The starting design is a 65-residue helical minibinder modelled against adenosylcobinamide kinase from Halalkalibacterium halodurans. Its second helix lies along the target and supplies most of the interface, while its first helix touches one target loop.

Target: MHFVTGGAFHGKHQWVREHYKLQRRSDYVVHNGFAGAKVLPSSIEEGELVIVTGLHLYIRMLLGHEEPRTVLKHWLQDAISWEKGGKTVVLIGNEIGKGIVPVKREDREWRDLVGLCYQDIVRLAERVDLIWYGLNQQIK

Starting binder: NRELERILEEAEEIQEILKKIAEMVSESEELSPEETFDIYFILDDMNDAMTELKYIVYYIMALLQ

Structure prediction before any mutation:
Amino acid sequence: MHFVTGGAFHGKHQWVREHYKLQRRSDYVVHNGFAGAKVLPSSIEEGELVIVTGLHLYIRMLLGHEEPRTVLKHWLQDAISWEKGGKTVVLIGNEIGKGIVPVKREDREWRDLVGLCYQDIVRLAERVDLIWYGLNQQIK
Amino acid sequence: NRELERILEEAEEIQEILKKIAEMVSESEELSPEETFDIYFILDDMNDAMTELKYIVYYIMALLQ
């Protein structure tokens, strides 16, 4: 797995496009954590590259589950299984929290859960890039 | 404060619209993967901007109590 993170508007989208040359290929699919409950499809899709965007928004939806980190970990095992089958999985999520501690408890819980989930992802990912103002820093 | 409450409601309405657009994009068979990728990133960043707006408004409301 390749995990790409960084702040909103830091150029993650442009960096991923150029790194994977998305404008010169059509053999990939894109999923968004805001658009649905499943971050990965339940079955193998056509294409060699699977891109998941909005991971932090999917994690927000997990706040309603009893064991949200366990739900995410099972999902990550599915992604690993797909990669053993020859696909490449790219996970993209924004860093959240900009110095103001959220007043609402649910928003603090979301911030904390994203941090814990990103630790779980980083442990399993083969590559991690932090995007800062369009520049990547490969940290794993 | 009534104006701050209205701003929160408007931000939430925008986030619901962004979610509906994302759902429509996910169900489309006419959009290319590249077009889908581009639209999702715009929607994600717009949603995050609305979330930050809501955080600022809640913070102001707490200070004014």

Near the beginning of helix 2, binder F37 sits among target residues that include V16, L22, V30 and I51. Midway along, binder D44, D45 and D48 hydrogen-bond to a polar patch formed by target N32, H56 and N94. Farther on, binder Y55 and Y58 meet the target's P102 to D107 stretch.

Every gain, loss or lack of change described here is a computed estimate rather than a measurement, as is every structure. Each step is made on the best design so far, called the reference, and compared with it.

## Step 1: Y58E

Q: What does Y58E, late in helix 2, do to the starting design?

A: The modelled interaction gets stronger. Glutamate keeps the tyrosine's contacts with target V103 and K104 and turns a hydrogen bond to K104 into a salt bridge. That pairing seems to outweigh the nearby negative charge of target D107. Y58E enters the reference.

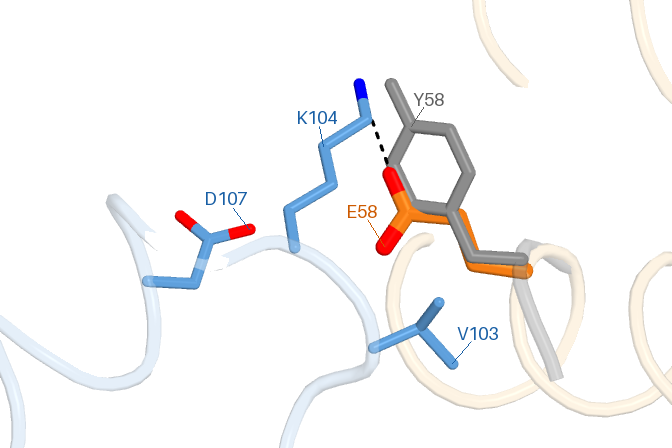
Y58E beside target V103, K104 and D107, with the old side chain gray, the new one orange and target residues blue. Each close-up shows one of several predicted models, with close polar atoms joined by dashes; only those that persist from model to model count as bonds in the text.

## Step 2: Y40Q

Q: How does Y40Q, an amide in place of a ring on helix 2, fare?

A: It weakens the modelled interaction and is dropped. Tyrosine rests against V30 and N32 on a target strand, whereas glutamine only grazes N32. The broad ring probably covers this surface in a way a slim, polar chain cannot.

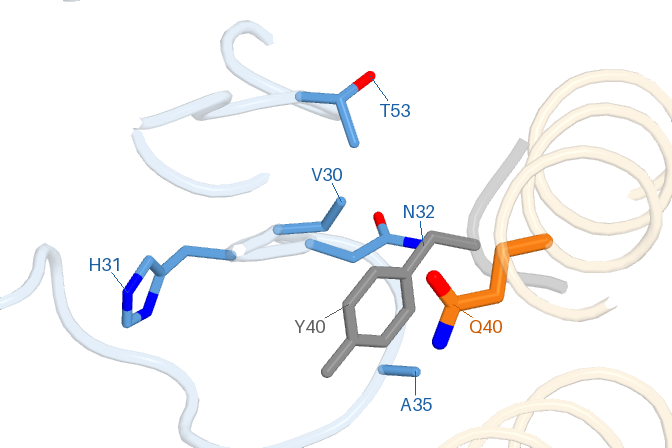
Y40Q with target V30, H31 and N32.

## Step 3: E34F

Q: What follows when E34F puts a ring near the beginning of helix 2?

A: The modelled interaction gets weaker, so glutamate stays. Phenylalanine touches target R17, L22 and Q23 and keeps the backbone hydrogen bond to target Y28, but the salt bridge with R17 is gone. Extra nonpolar contact apparently does not repay that loss.

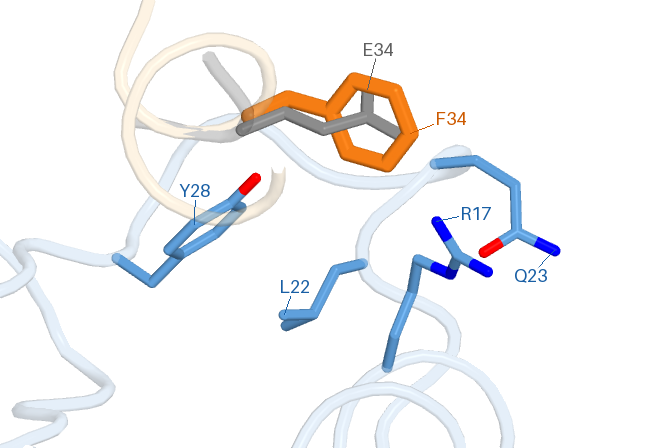
E34F among target R17, L22, Q23 and Y28.

## Step 4: E34D

Q: And E34D, a shorter acid at the same position?

A: The modelled interaction is again weaker, and the reference stands. Aspartate retains the salt bridge to target R17 and the backbone bond to Y28 but no longer touches Q23. This suggests that reach matters here as well as charge.

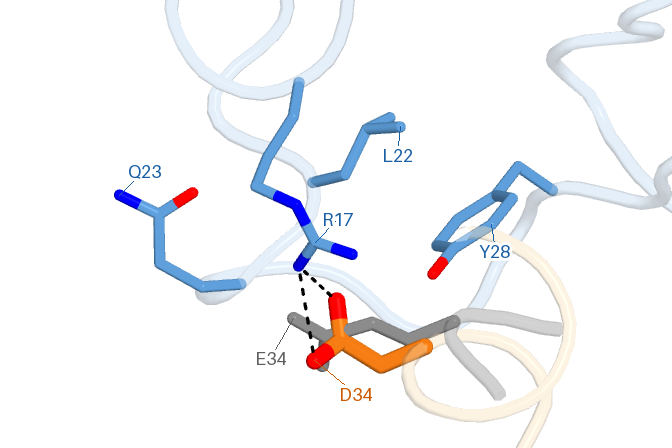
E34D with target R17, Q23 and Y28.

## Step 5: Y40W/D44N

Q: What comes of Y40W/D44N, one turn apart on helix 2?

A: The pair gives a weaker modelled interaction and is set aside. Tryptophan contacts target V30 and N32, as tyrosine does. Asparagine keeps the hydrogen bond to target N32 and meets target F34, but loses the bond to the G54 backbone and the contact with L57. This step alone cannot apportion the blame.

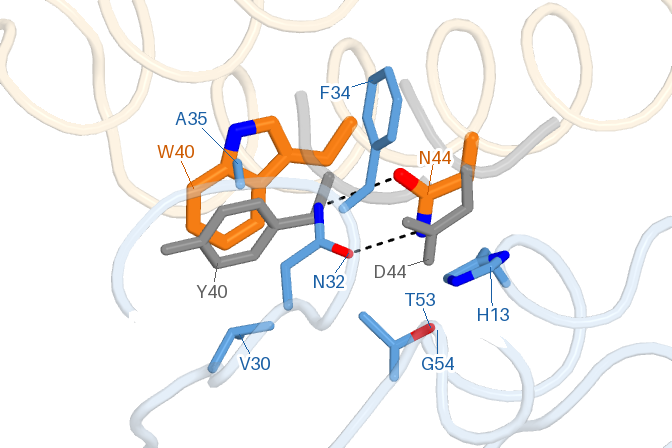
Y40W/D44N near target V30, N32, F34 and G54.

## Step 6: A22S/Y40D

Q: How does the design respond to A22S/Y40D, one substitution in each helix?

A: Its modelled interaction weakens, and neither is kept. Serine holds on to target F34 but lets go of A35, while aspartate loses the tyrosine's close fit against target V30 and N32. The missing ring is a plausible cause, given Y40Q, though serine may contribute.

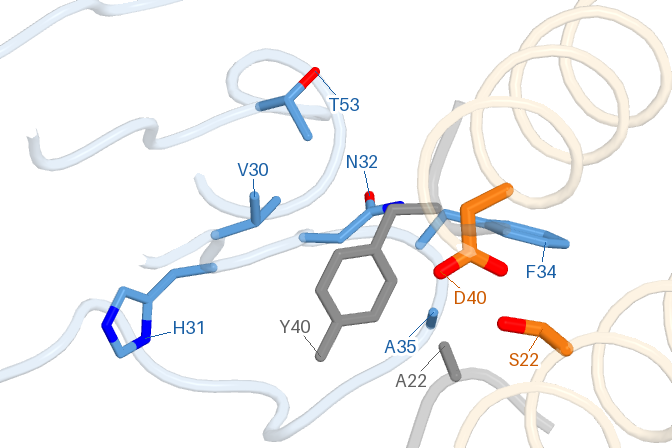
A22S/Y40D with target V30, N32, F34 and A35.

## Step 7: E12K

Q: What is the effect of E12K, a charge reversal on helix 1?

A: The modelled interaction is about the same, and the reference keeps glutamate. That residue hardly reaches target K104. Lysine puts a like charge near it at no evident cost, perhaps because the position lies at the rim of the interface.

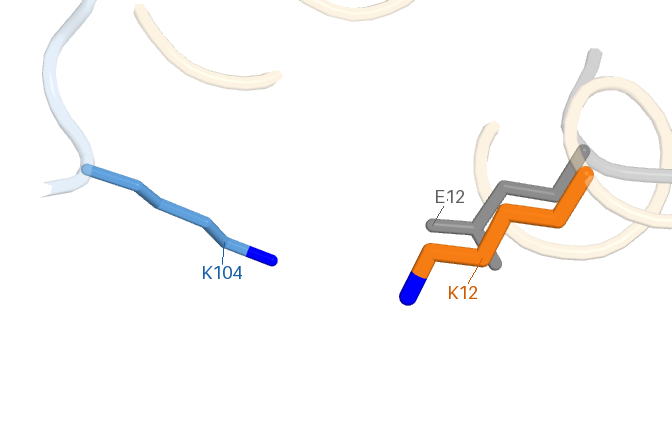
E12K near target K104.

## Step 8: Y40W

Q: What does Y40W do by itself?

A: It makes the modelled interaction weaker, so tyrosine remains. The larger ring still lies on target V30 and N32, but contacts shift elsewhere: helix 1 loses target A35, and binder E34 loses its backbone bond to target Y28. Despite new contacts with target R17 and F34, the bulk may seat the binder less well.

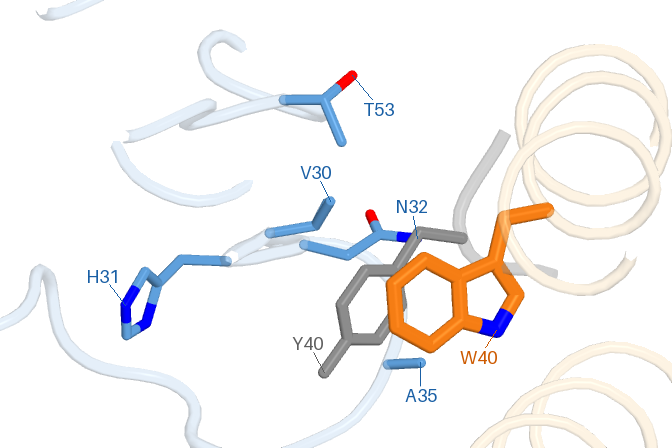
Y40W with target V30, N32 and A35.

## Step 9: P33K/E34D

Q: Where does P33K/E34D, at the beginning of helix 2, take the design?

A: To a weaker modelled interaction, so both are discarded. Lysine keeps the proline's contact with target Y28 and adds a hydrogen bond to its backbone. Aspartate retains target R17 and Q23 but loses its own backbone bond to Y28. Since E34D is unfavorable alone, the lysine need not be at fault.

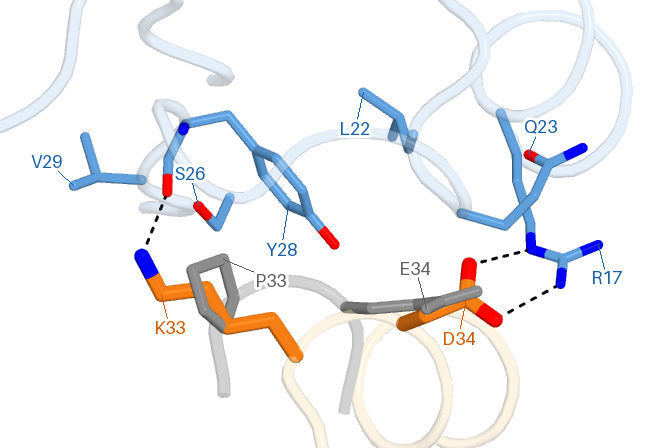
P33K/E34D beside target R17, Q23 and Y28.

## Step 10: D48T/T51I

Q: What happens with D48T/T51I in the middle of helix 2?

A: The modelled interaction gets weaker, leaving the reference as it is. Isoleucine makes fuller contact with target W110. The new threonine touches target A8 and still bonds to N94, but lacks the aspartate's hydrogen bond to H56. That loss may matter most, although neither substitution is tested alone.

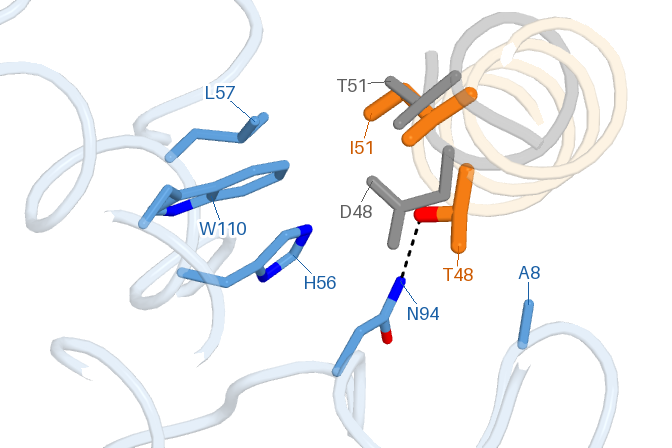
D48T/T51I with target A8, H56, N94 and W110.

## Step 11: Y55N

Q: How does Y55N, farther along helix 2, turn out?

A: A weaker modelled interaction results, and asparagine is not adopted. Tyrosine leans on target P102 and D107, which the smaller residue scarcely reaches. The position seems to need enough bulk to span the gap.

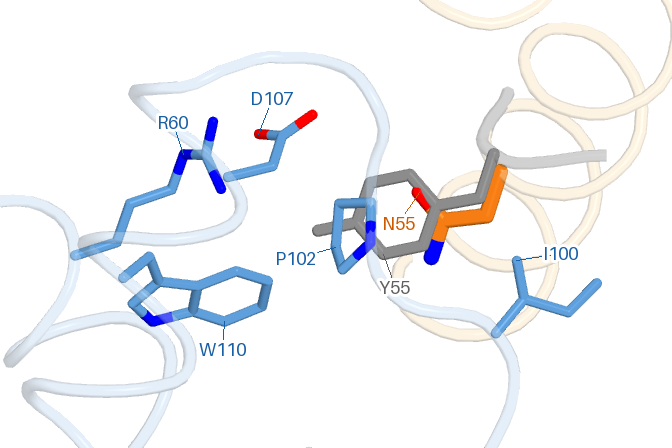
Y55N facing target P102, D107 and W110.

## Step 12: F41G/Y55W

Q: What does F41G/Y55W do, removing one ring from helix 2 and enlarging another?

A: It strengthens the modelled interaction, and both substitutions join the reference. Tryptophan keeps target P102 and D107, reaches W110 and hydrogen-bonds to D107, as its ring NH allows. Glycine trades the phenylalanine's packing against target H13 for a backbone hydrogen bond to it.

Nearby, binder D45 gains a salt bridge with target K12, while binder D44 loses its bond to target N32. Tryptophan's fit is an appealing explanation, but the credit belongs to the pair.

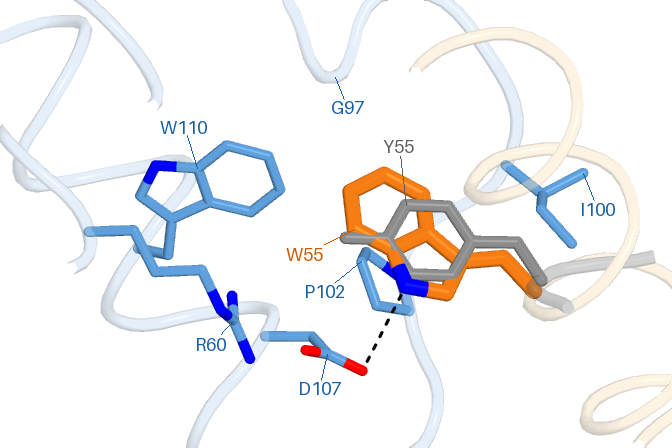
Y55W with target P102, D107 and W110.

## Step 13: D48S/W55R

Q: How does D48S/W55R compare with this reference?

A: Its modelled interaction is weaker, so neither is retained. Serine bonds to target N94 but not H56. Arginine keeps target P102 and bonds to the I96 backbone, yet gives up D107 and W110. Binder D45 also loses its links to target K12 and N94. Either substitution could be responsible.

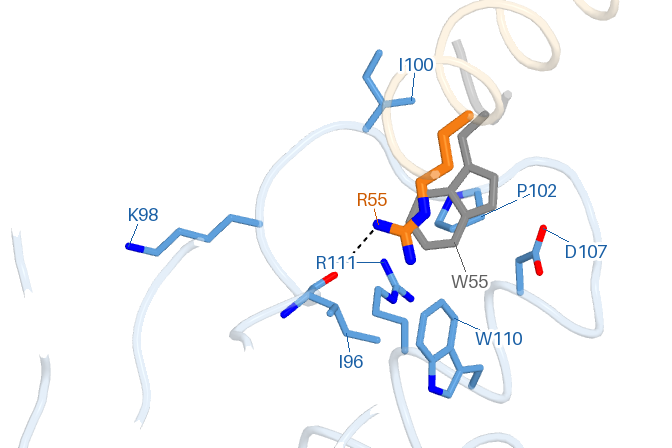
W55R among target I96, P102, D107 and W110.

## Step 14: I56V

Q: What does trimming a carbon from helix 2 with I56V do?

A: The modelled interaction is essentially unchanged, and isoleucine stays. Both side chains merely brush target I100, so there is probably little to lose.

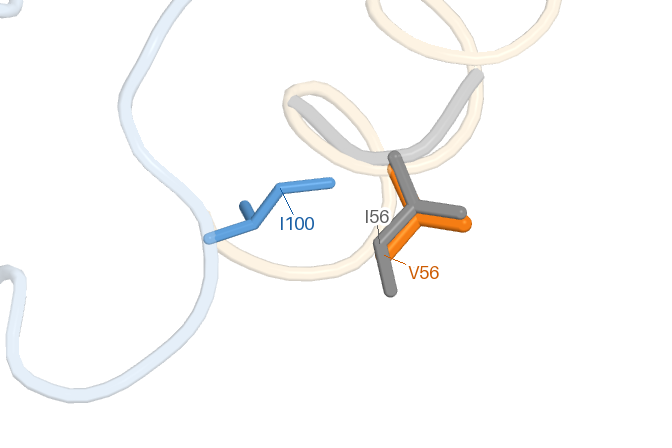
I56V near target I100.

## Step 15: D44N

Q: What happens when D44N is made alone?

A: The modelled interaction grows stronger, and D44N is carried forward. In the reference, aspartate hydrogen-bonds to target H56; asparagine bonds to target N32 instead. A neutral amide can both donate and accept hydrogen bonds, and may ease the crowding of charge beside binder D45 and D48. The result of step 5 may therefore reflect Y40W, though the surrounding design also differs.

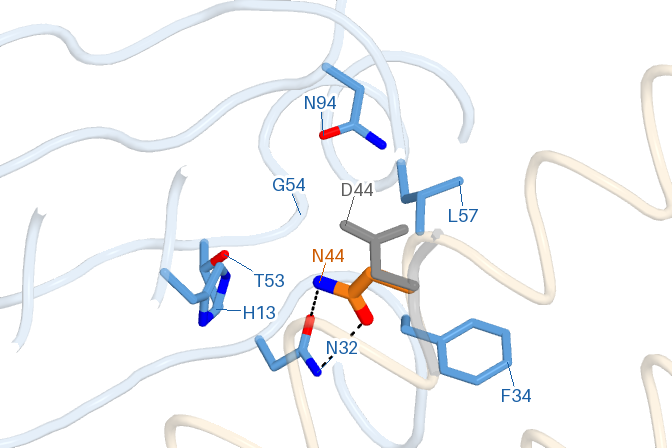
D44N with target N32, F34 and G54.

## Step 16: F37W

Q: How does F37W fare in the target's largely nonpolar pocket?

A: The modelled interaction weakens, and phenylalanine is kept. Tryptophan touches the same target residues and adds hydrogen bonding to H13, but binder P33 and E34 lose their hold on target Y28. Accommodating the larger ring may displace the beginning of helix 2.

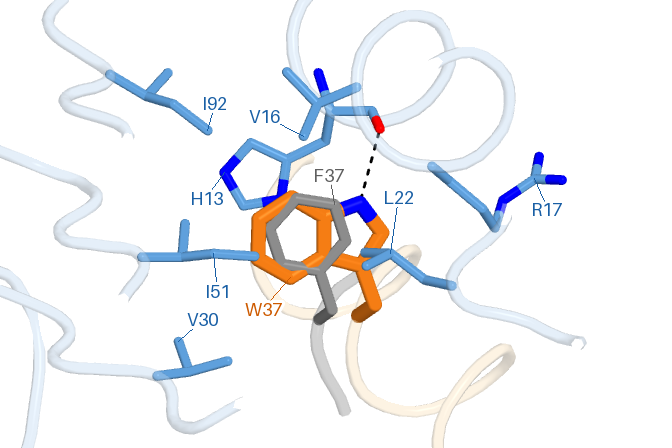
F37W surrounded by target H13, V16, L22, V30, I51 and I92.

## Step 17: N47F

Q: What does N47F bring to the middle of helix 2?

A: A weaker modelled interaction, so asparagine remains. Phenylalanine keeps the contact with target F34 and adds L57, while binder D38 stops packing against target R17. These contacts do not clearly explain the decline.

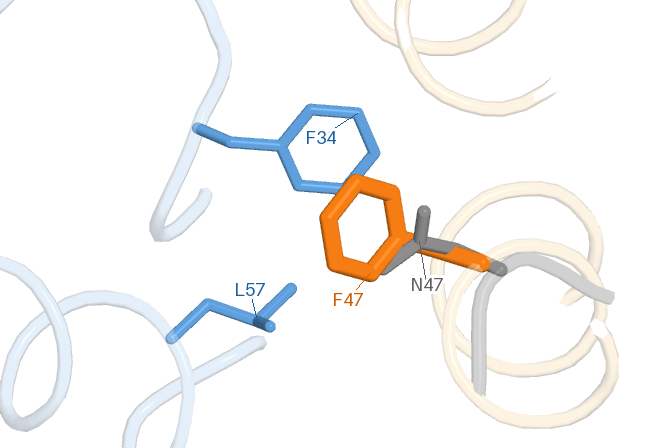
N47F beside target F34 and L57.

## Step 18: L18Y/I56Y

Q: What comes of L18Y/I56Y, a new tyrosine on each helix?

A: The modelled interaction holds about level, and the reference stands. Binder Y18 lies against target F34 as leucine does, and binder Y56 and W55 now settle against target I100. The added contact brings no evident benefit.

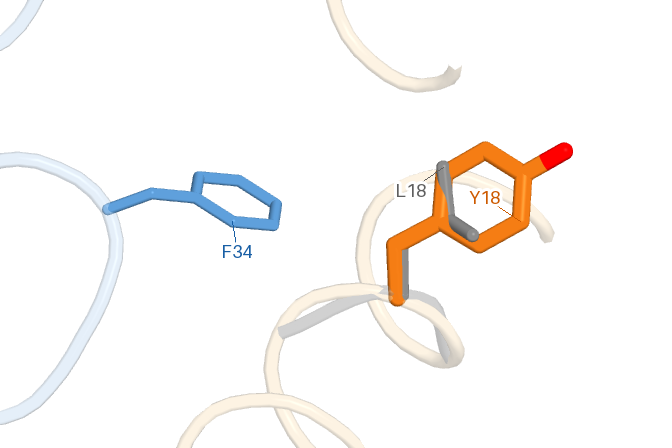
L18Y next to target F34.

## The resulting design

The best design is the reference from step 15, carrying F41G/D44N/Y55W/Y58E. Its modelled interaction is far stronger than that of the starting design, and its interface is predicted with confidence.

Final binder: NRELERILEEAEEIQEILKKIAEMVSESEELSPEETFDIYGILNDMNDAMTELKWIVEYIMALLQ

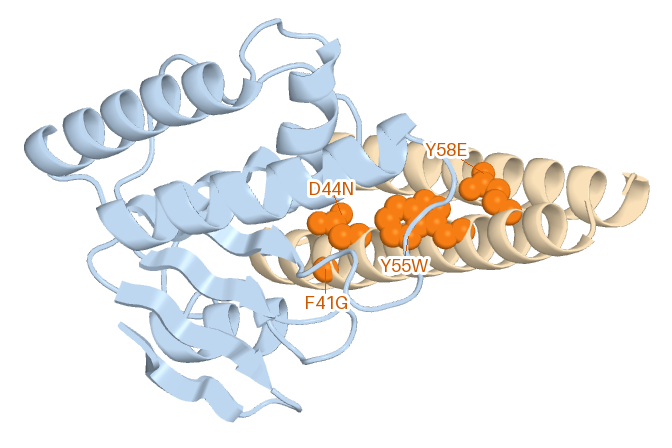
The whole final complex, with the target pale blue, the binder pale orange and side chains that differ from the start as orange spheres.

## What this target wants

The predictions favor a helix with well-sized rings on either side of a polar center. Binder F37 fills the pocket around target V16, L22, V30 and I51, and binder Y40 covers target V30 and N32. Toward the other end, binder W55 spans target P102, D107 and W110; it is favored together with glycine at binder position 41, and their separate effects are unknown.

In the center, the predictions favor hydrogen-bonding side chains: binder N44 for target N32, binder D45 for target N94 and the F9 backbone, and binder D48 for target H56 and N94. Glutamates suit binder positions 34 and 58, near target R17 and K104 respectively.

They argue against tryptophan at binder positions 37 and 40, smaller polar residues at 40 and 55, aspartate or phenylalanine at 34, and phenylalanine at 47. Replacing binder D48 also looks unfavorable, though only paired substitutions test it. The changes tried at binder positions 12, 18 and 56 make little difference. Added contact alone does not ensure a stronger predicted interaction, so the better prospect is a side chain that suits its own site while leaving its neighbors' key contacts intact.